Substitutions in a minibinder against a SWIM-type domain-containing protein

Target, a SWIM-type domain-containing protein from Thermoproteota: MTVEARSGGVDAQGYLLARRLGELRDRLRRAIESPSPEARAAQGELRVVRLARMPVELWVVLGRESDYLVVPGTYCSCPHFMIHVLGMGQLEPCYHLVAVELARRTGRFHDLSETLLPEKLADIVLEIVAGARTVTLRRILYGFERSRQRE

Starting minibinder, 63 residues: MTKKLKKQFEMYLQKFMNTLKAMNDLDDNSPDDDDEVVAEWQRLYRQLKFNIRKMLEIFAAAQ

The binder lays two helices across the site. Its first helix runs from a target helix bearing A122, D123, V125 and L126, past loop residue P55, to strand residues V71, T74 and Y75. Its second meets another target helix around Y15 and A18 and extends to V129 and A130. All structures and effects on binding here are computed, and nothing has been measured. Each candidate is built on the best design so far, called the baseline, and compared with it.

The first candidate, L56E, is classed as affinity-enhancing in the prediction. Binder L56, on the second helix, rests against target V129 and A130, while the glutamate touches only V129. New contacts appear along the first helix: binder M1 with target L126, F9 with V125, and E10 with A122. Glutamate may suit a partly exposed position, where its carbon stem can meet the valine and its charge can stay in water. L56E enters the baseline.

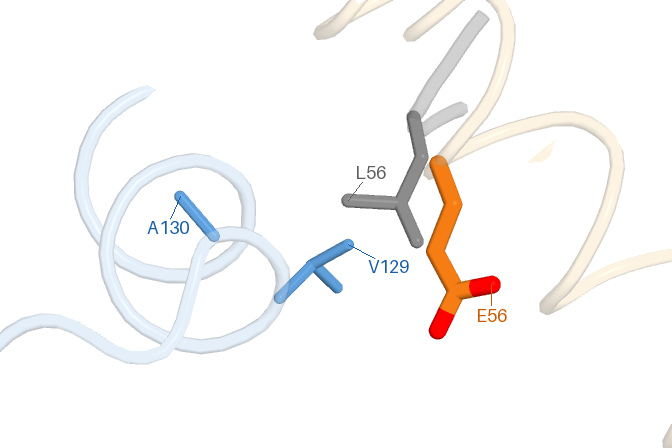
L56E beside target V129 and A130, with the old side chain in gray, the new one in orange and target residues in blue. Each close-up shows one of several predicted models, with close polar atoms joined by dashes; the text goes by what most predictions agree on, which may be fewer bonds.

Predicted binding strength for M1W is lower than for the baseline. Both side chains lie against target L126, and binder K21 gains a contact with target V56. These contacts do not explain the decline, though a rigid indole may be harder to accommodate than flexible methionine. M1 stays.

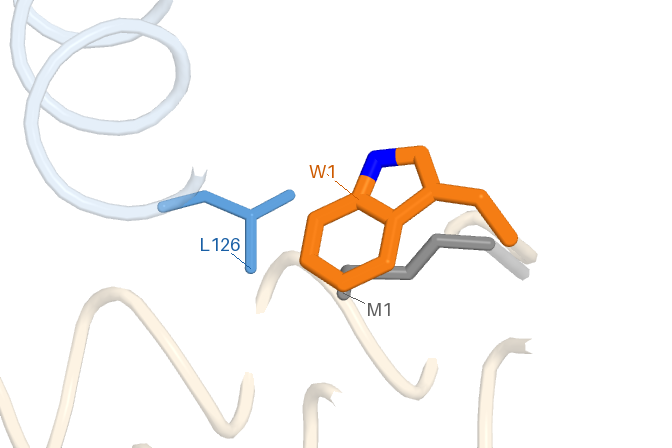
M1W beside target L126.

With M23L, the binder is expected to hold the target about as tightly as the baseline does. This first-helix position only grazes target T74 with either residue, so exchanging one hydrophobic side chain for another probably matters little. Binder V38 picks up target A18 without evident benefit, and M23 is kept.

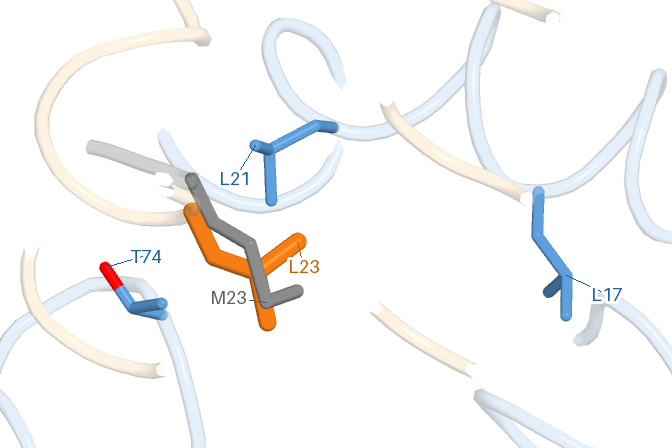
M23L with target L17, L21 and T74.

As a variant of the baseline, K6Y is a far weaker binder in the model. Binder K6, early in the first helix, forms a salt bridge with target D123. Tyrosine instead leans on target E119 and hydrogen-bonds to its backbone, and binder E10 loses target A122. A large neutral ring that leaves D123 unpartnered seems a poor match for this acidic patch. The substitution is dropped.

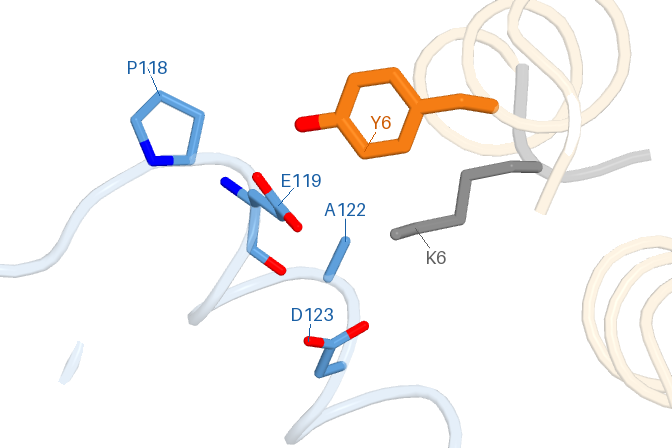
K6Y with target P118, E119, A122 and D123.

The double substitution K21R/R46G has a computed classification of affinity-neutral. On the first helix, arginine keeps the lysine's contact with target P55 and adds V56. On the second, glycine gives up the salt bridge from binder R46 to target D11. Binder D27 also loses target R25, and binder L48 loses Y75. The gain and losses may cancel, or each may be minor. The baseline is unchanged.

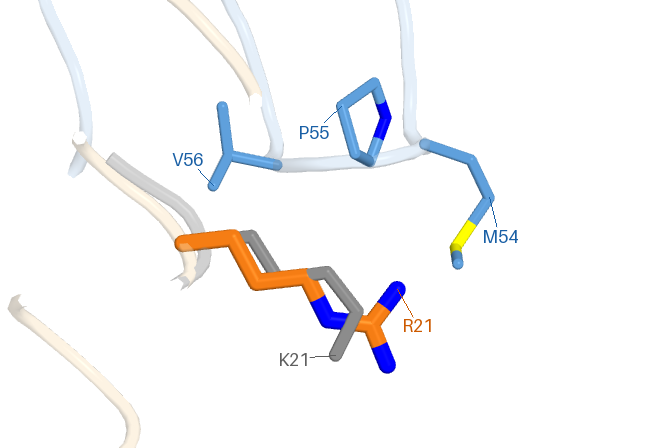
K21R beside target M54, P55 and V56.

Modelled binding strength for M1L/L13F is far lower than for the baseline. Leucine at binder position 1 still touches target L126. Binder L13, on the first helix, sits among target L121, A122 and V125, whereas phenylalanine misses A122, and binder E10 loses A122 too. The ring may be too bulky to settle against this helix, but the pair does not show which substitution does the damage. Neither is kept.

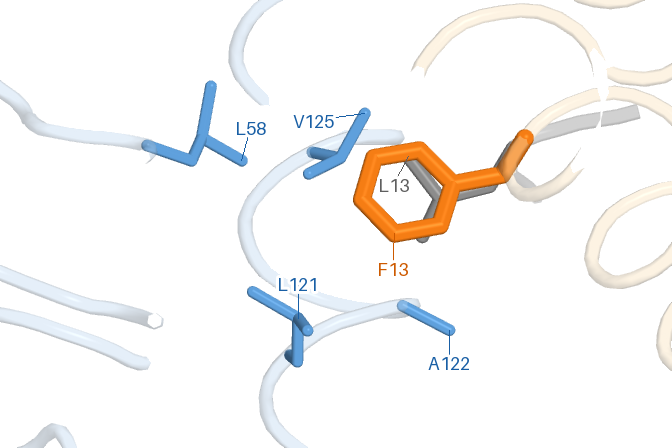
L13F with target L58, L121, A122 and V125.

Following L13F/W41F, the binder is predicted to bind less tightly. F13 again meets target L121 and V125 without A122. On the second helix, F41 covers target L17, A18 and L21, as the tryptophan does. L13F is common to this candidate and the previous one, which casts suspicion on it without isolating it. The baseline retains L13 and W41.

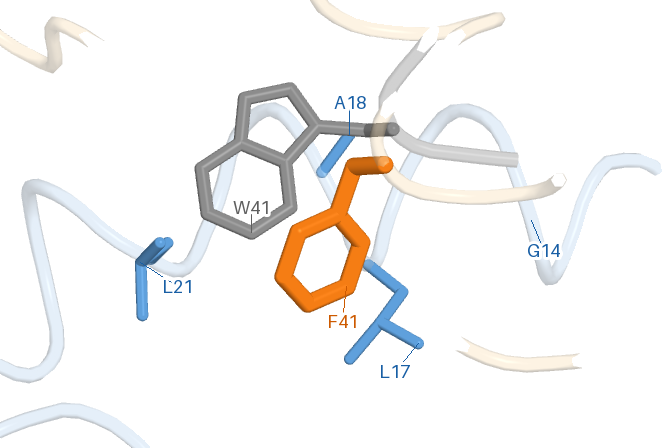
W41F with target G14, L17, A18 and L21.

F9L is modelled as about as effective a binder as the baseline. Binder F9, on the first helix, spans target A122, V125 and L126, and the smaller leucine no longer reaches V125. Also lost are binder M1 against target L126, E10 against A122, and the K6 salt bridge to D123. The contacts do not explain why this costs so little. F9 remains.

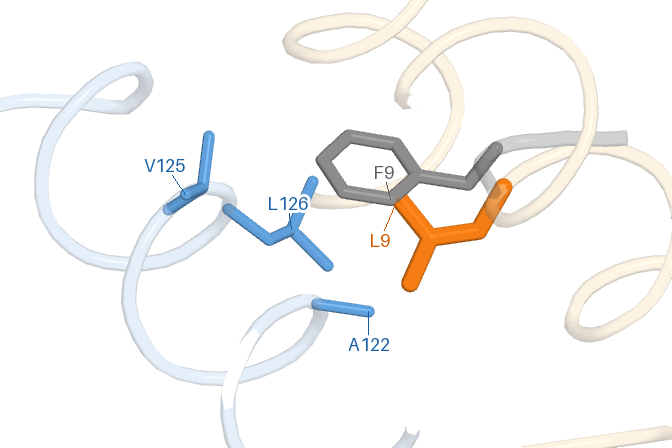
F9L beside target A122, V125 and L126.

For Q42Y, the predicted classification is affinity-reducing. Binder Q42, on the second helix, touches target V10 and G14 and hydrogen-bonds to the backbone of D11. Tyrosine lies over Q13 and G14 without that bond. Elsewhere, binder K21 gains target V56 and binder D27 loses R25. The ring probably fails to make up for the amide's backbone bond, and Q42 stays.

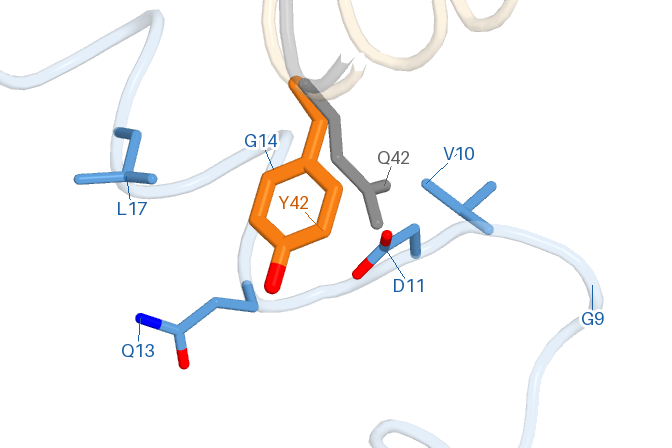
Q42Y with target V10, D11, Q13 and G14.

Computed binding strength for K6R/D35P is higher than for the baseline. Arginine preserves the salt bridge to target D123 and adds a hydrogen bond to the E119 backbone, as its broad guanidinium group can serve both partners. On the second helix, D35 has no lasting target contact, while proline touches target V10. Either substitution could supply the gain, and both are carried forward.

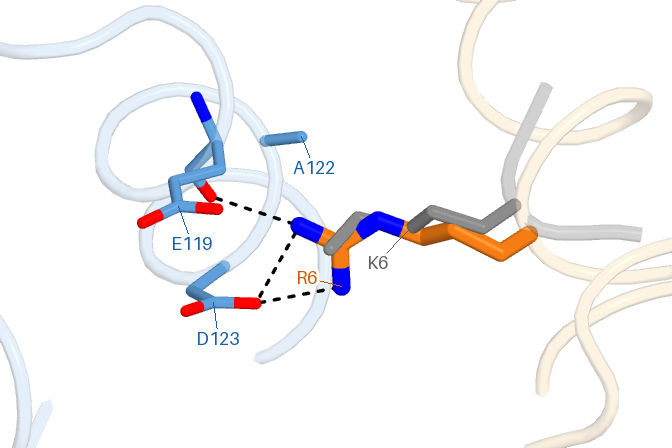
K6R with target E119, A122 and D123.

After L13I/D28N, the binder is expected to bind less tightly than the new baseline. Isoleucine keeps the leucine's contacts with target A122 and V125. In the binder's loop, D28 forms a salt bridge with target R25, whereas neutral asparagine only brushes A18 and G22. Binder I52 also loses target Y75. The missing charge, the branching of isoleucine near the helix backbone, or both may be responsible. The pair is set aside.

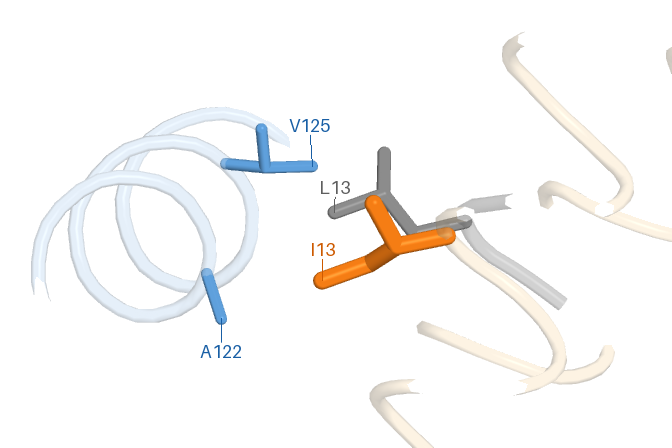
L13I beside target A122 and V125.

As a variant of the baseline, Y45L/F59V is a stronger binder in the prediction. Both substitutions shrink aromatic residues on the second helix. L45 keeps target L17 and gives up L86, while V59 keeps target L126 and A130 and adds V129. Binder F9 loses target A122. Smaller side chains may let the helix sit more snugly, though neither can be credited separately. Both join the baseline.

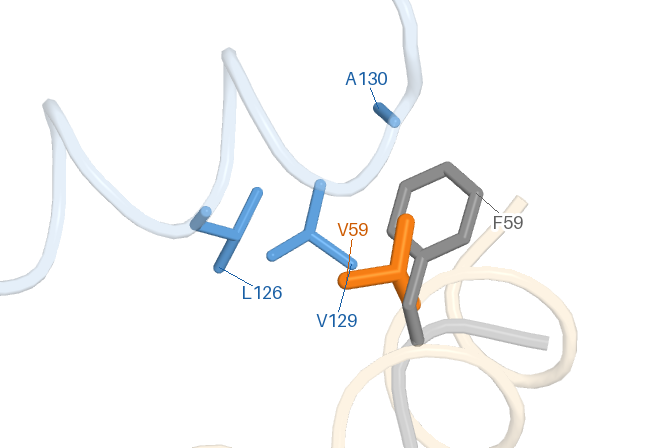
F59V with target L126, V129 and A130.

The model places R6V/D28G in the affinity-reducing class. Valine is short and nonpolar, and it loses the arginine's bonds to target D123 and E119 with no stable contact in return. Binder D28 has no persistent partner in this baseline, and glycine only skims target R25. Binder I52 loses target Y75. Position 6 is the likelier cause, although glycine may also loosen the loop. Neither is adopted.

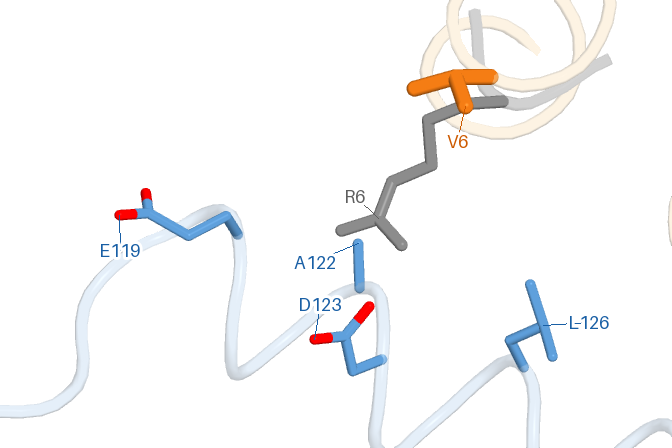
R6V with target E119, A122, D123 and L126.

Predicted binding strength for R6H is about level with the baseline. Histidine replaces the salt bridge and the E119 backbone bond with a hydrogen bond to target D123, and binder F9 regains target A122. Set beside tyrosine and valine, this suggests that a polar link to D123 is useful even without a full positive charge. R6 is retained.

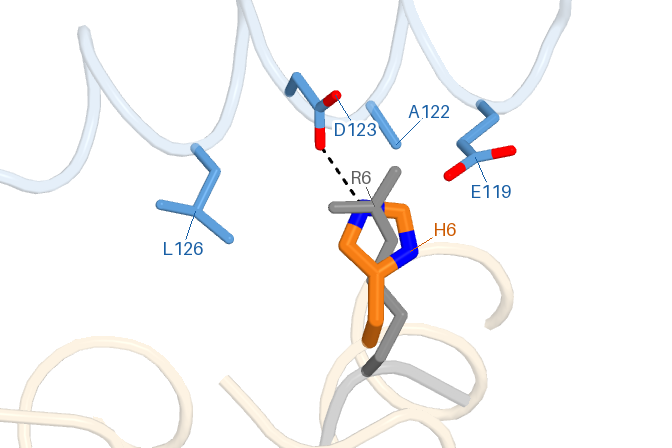
R6H with target E119, A122, D123 and L126.

Following L20F/D32F, the binder is computed to bind about as tightly as the baseline. Binder L20, on the first helix, rests on target V71 and Y75, and phenylalanine extends this to V56 and T74. In the loop, F32 reaches target A18, where aspartate has no stable contact. The added hydrophobic coverage brings no net benefit, for reasons the contacts do not reveal. The baseline stands.

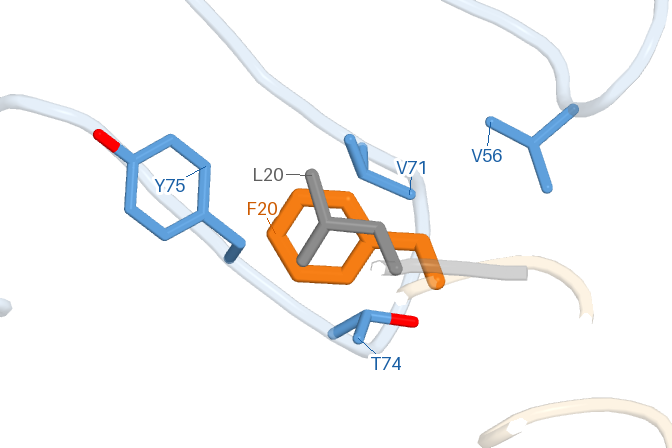
L20F with target V56, V71, T74 and Y75.

M17V/N24H, both on the first helix, gives a binder predicted to be about as effective as the baseline. Valine meets target P55 as methionine does. Binder N24 hydrogen-bonds to target R25 and T74, while histidine keeps the T74 bond and leans on V56. Binder F9 gains target V129, and binder L20 trades Y75 for V56. These exchanges may balance, and neither substitution is taken up.

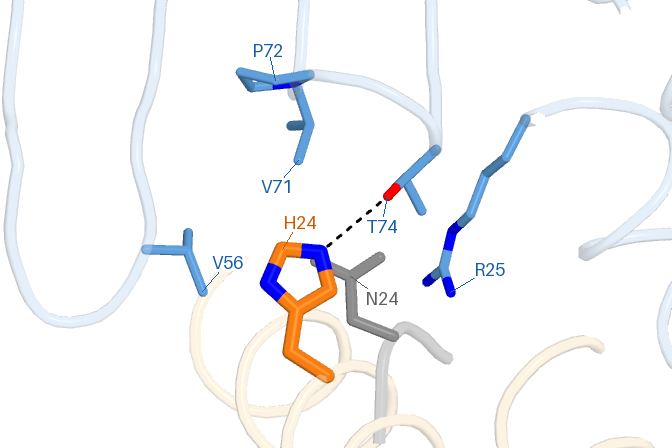
N24H with target R25, V56 and T74.

M17R is classed as affinity-neutral by the model. Arginine keeps the contact with target P55, reaches L121 and hydrogen-bonds to the M54 backbone, while binder N24 gains target V56. The cost of partly burying a charge may offset these additions. M17 stays.

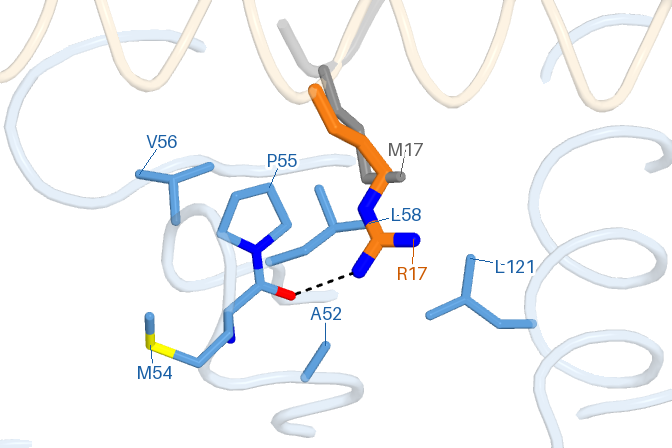
M17R with target M54, P55, V56 and L121.

The best design overall carries K6R/D35P/Y45L/L56E/F59V. It is predicted to bind far better than the start, and its interface is modelled with confidence.

Final sequence: MTKKLRKQFEMYLQKFMNTLKAMNDLDDNSPDDDPEVVAEWQRLLRQLKFNIRKMEEIVAAAQ

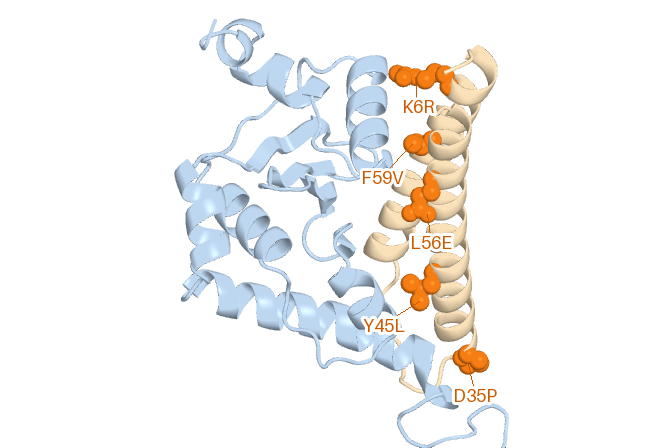
The final complex, with the target in pale blue, the binder in pale orange and side chains that differ from the start as orange spheres.

The predictions favor a binder that covers the target helix from A122 to A130 with modestly sized hydrophobic side chains, here M1, F9, L13 and V59, with glutamate preferred to leucine at position 56. Position 9 accepts leucine as well as phenylalanine. At the neighboring acidic patch, position 6 does best with a side chain that can bond to target D123, such as arginine or histidine.

In the middle of the site, binder F16, L20 and I52 cover target Y75, binder M17 and K21 meet the P55 loop, and binder N24 hydrogen-bonds to target R25 and T74. Positions 17, 20, 21 and 24 tolerate the alternatives tried, but extra contacts there bring no predicted gain. Binder V38, W41 and L45 supply a hydrophobic face for target Y15, L17 and L21. Proline at 35 and the smaller residues at 45 and 59 are favored only as parts of their pairs.

The predictions argue against tryptophan at binder position 1 and tyrosine at 6 or 42. With less certainty, because the substitutions come in pairs, they also disfavor valine at 6, phenylalanine or isoleucine at 13, and replacing the aspartate at 28. No candidate that introduces an aromatic ring improves predicted binding, so fit and polar pairing appear to count for more than bulk on this target.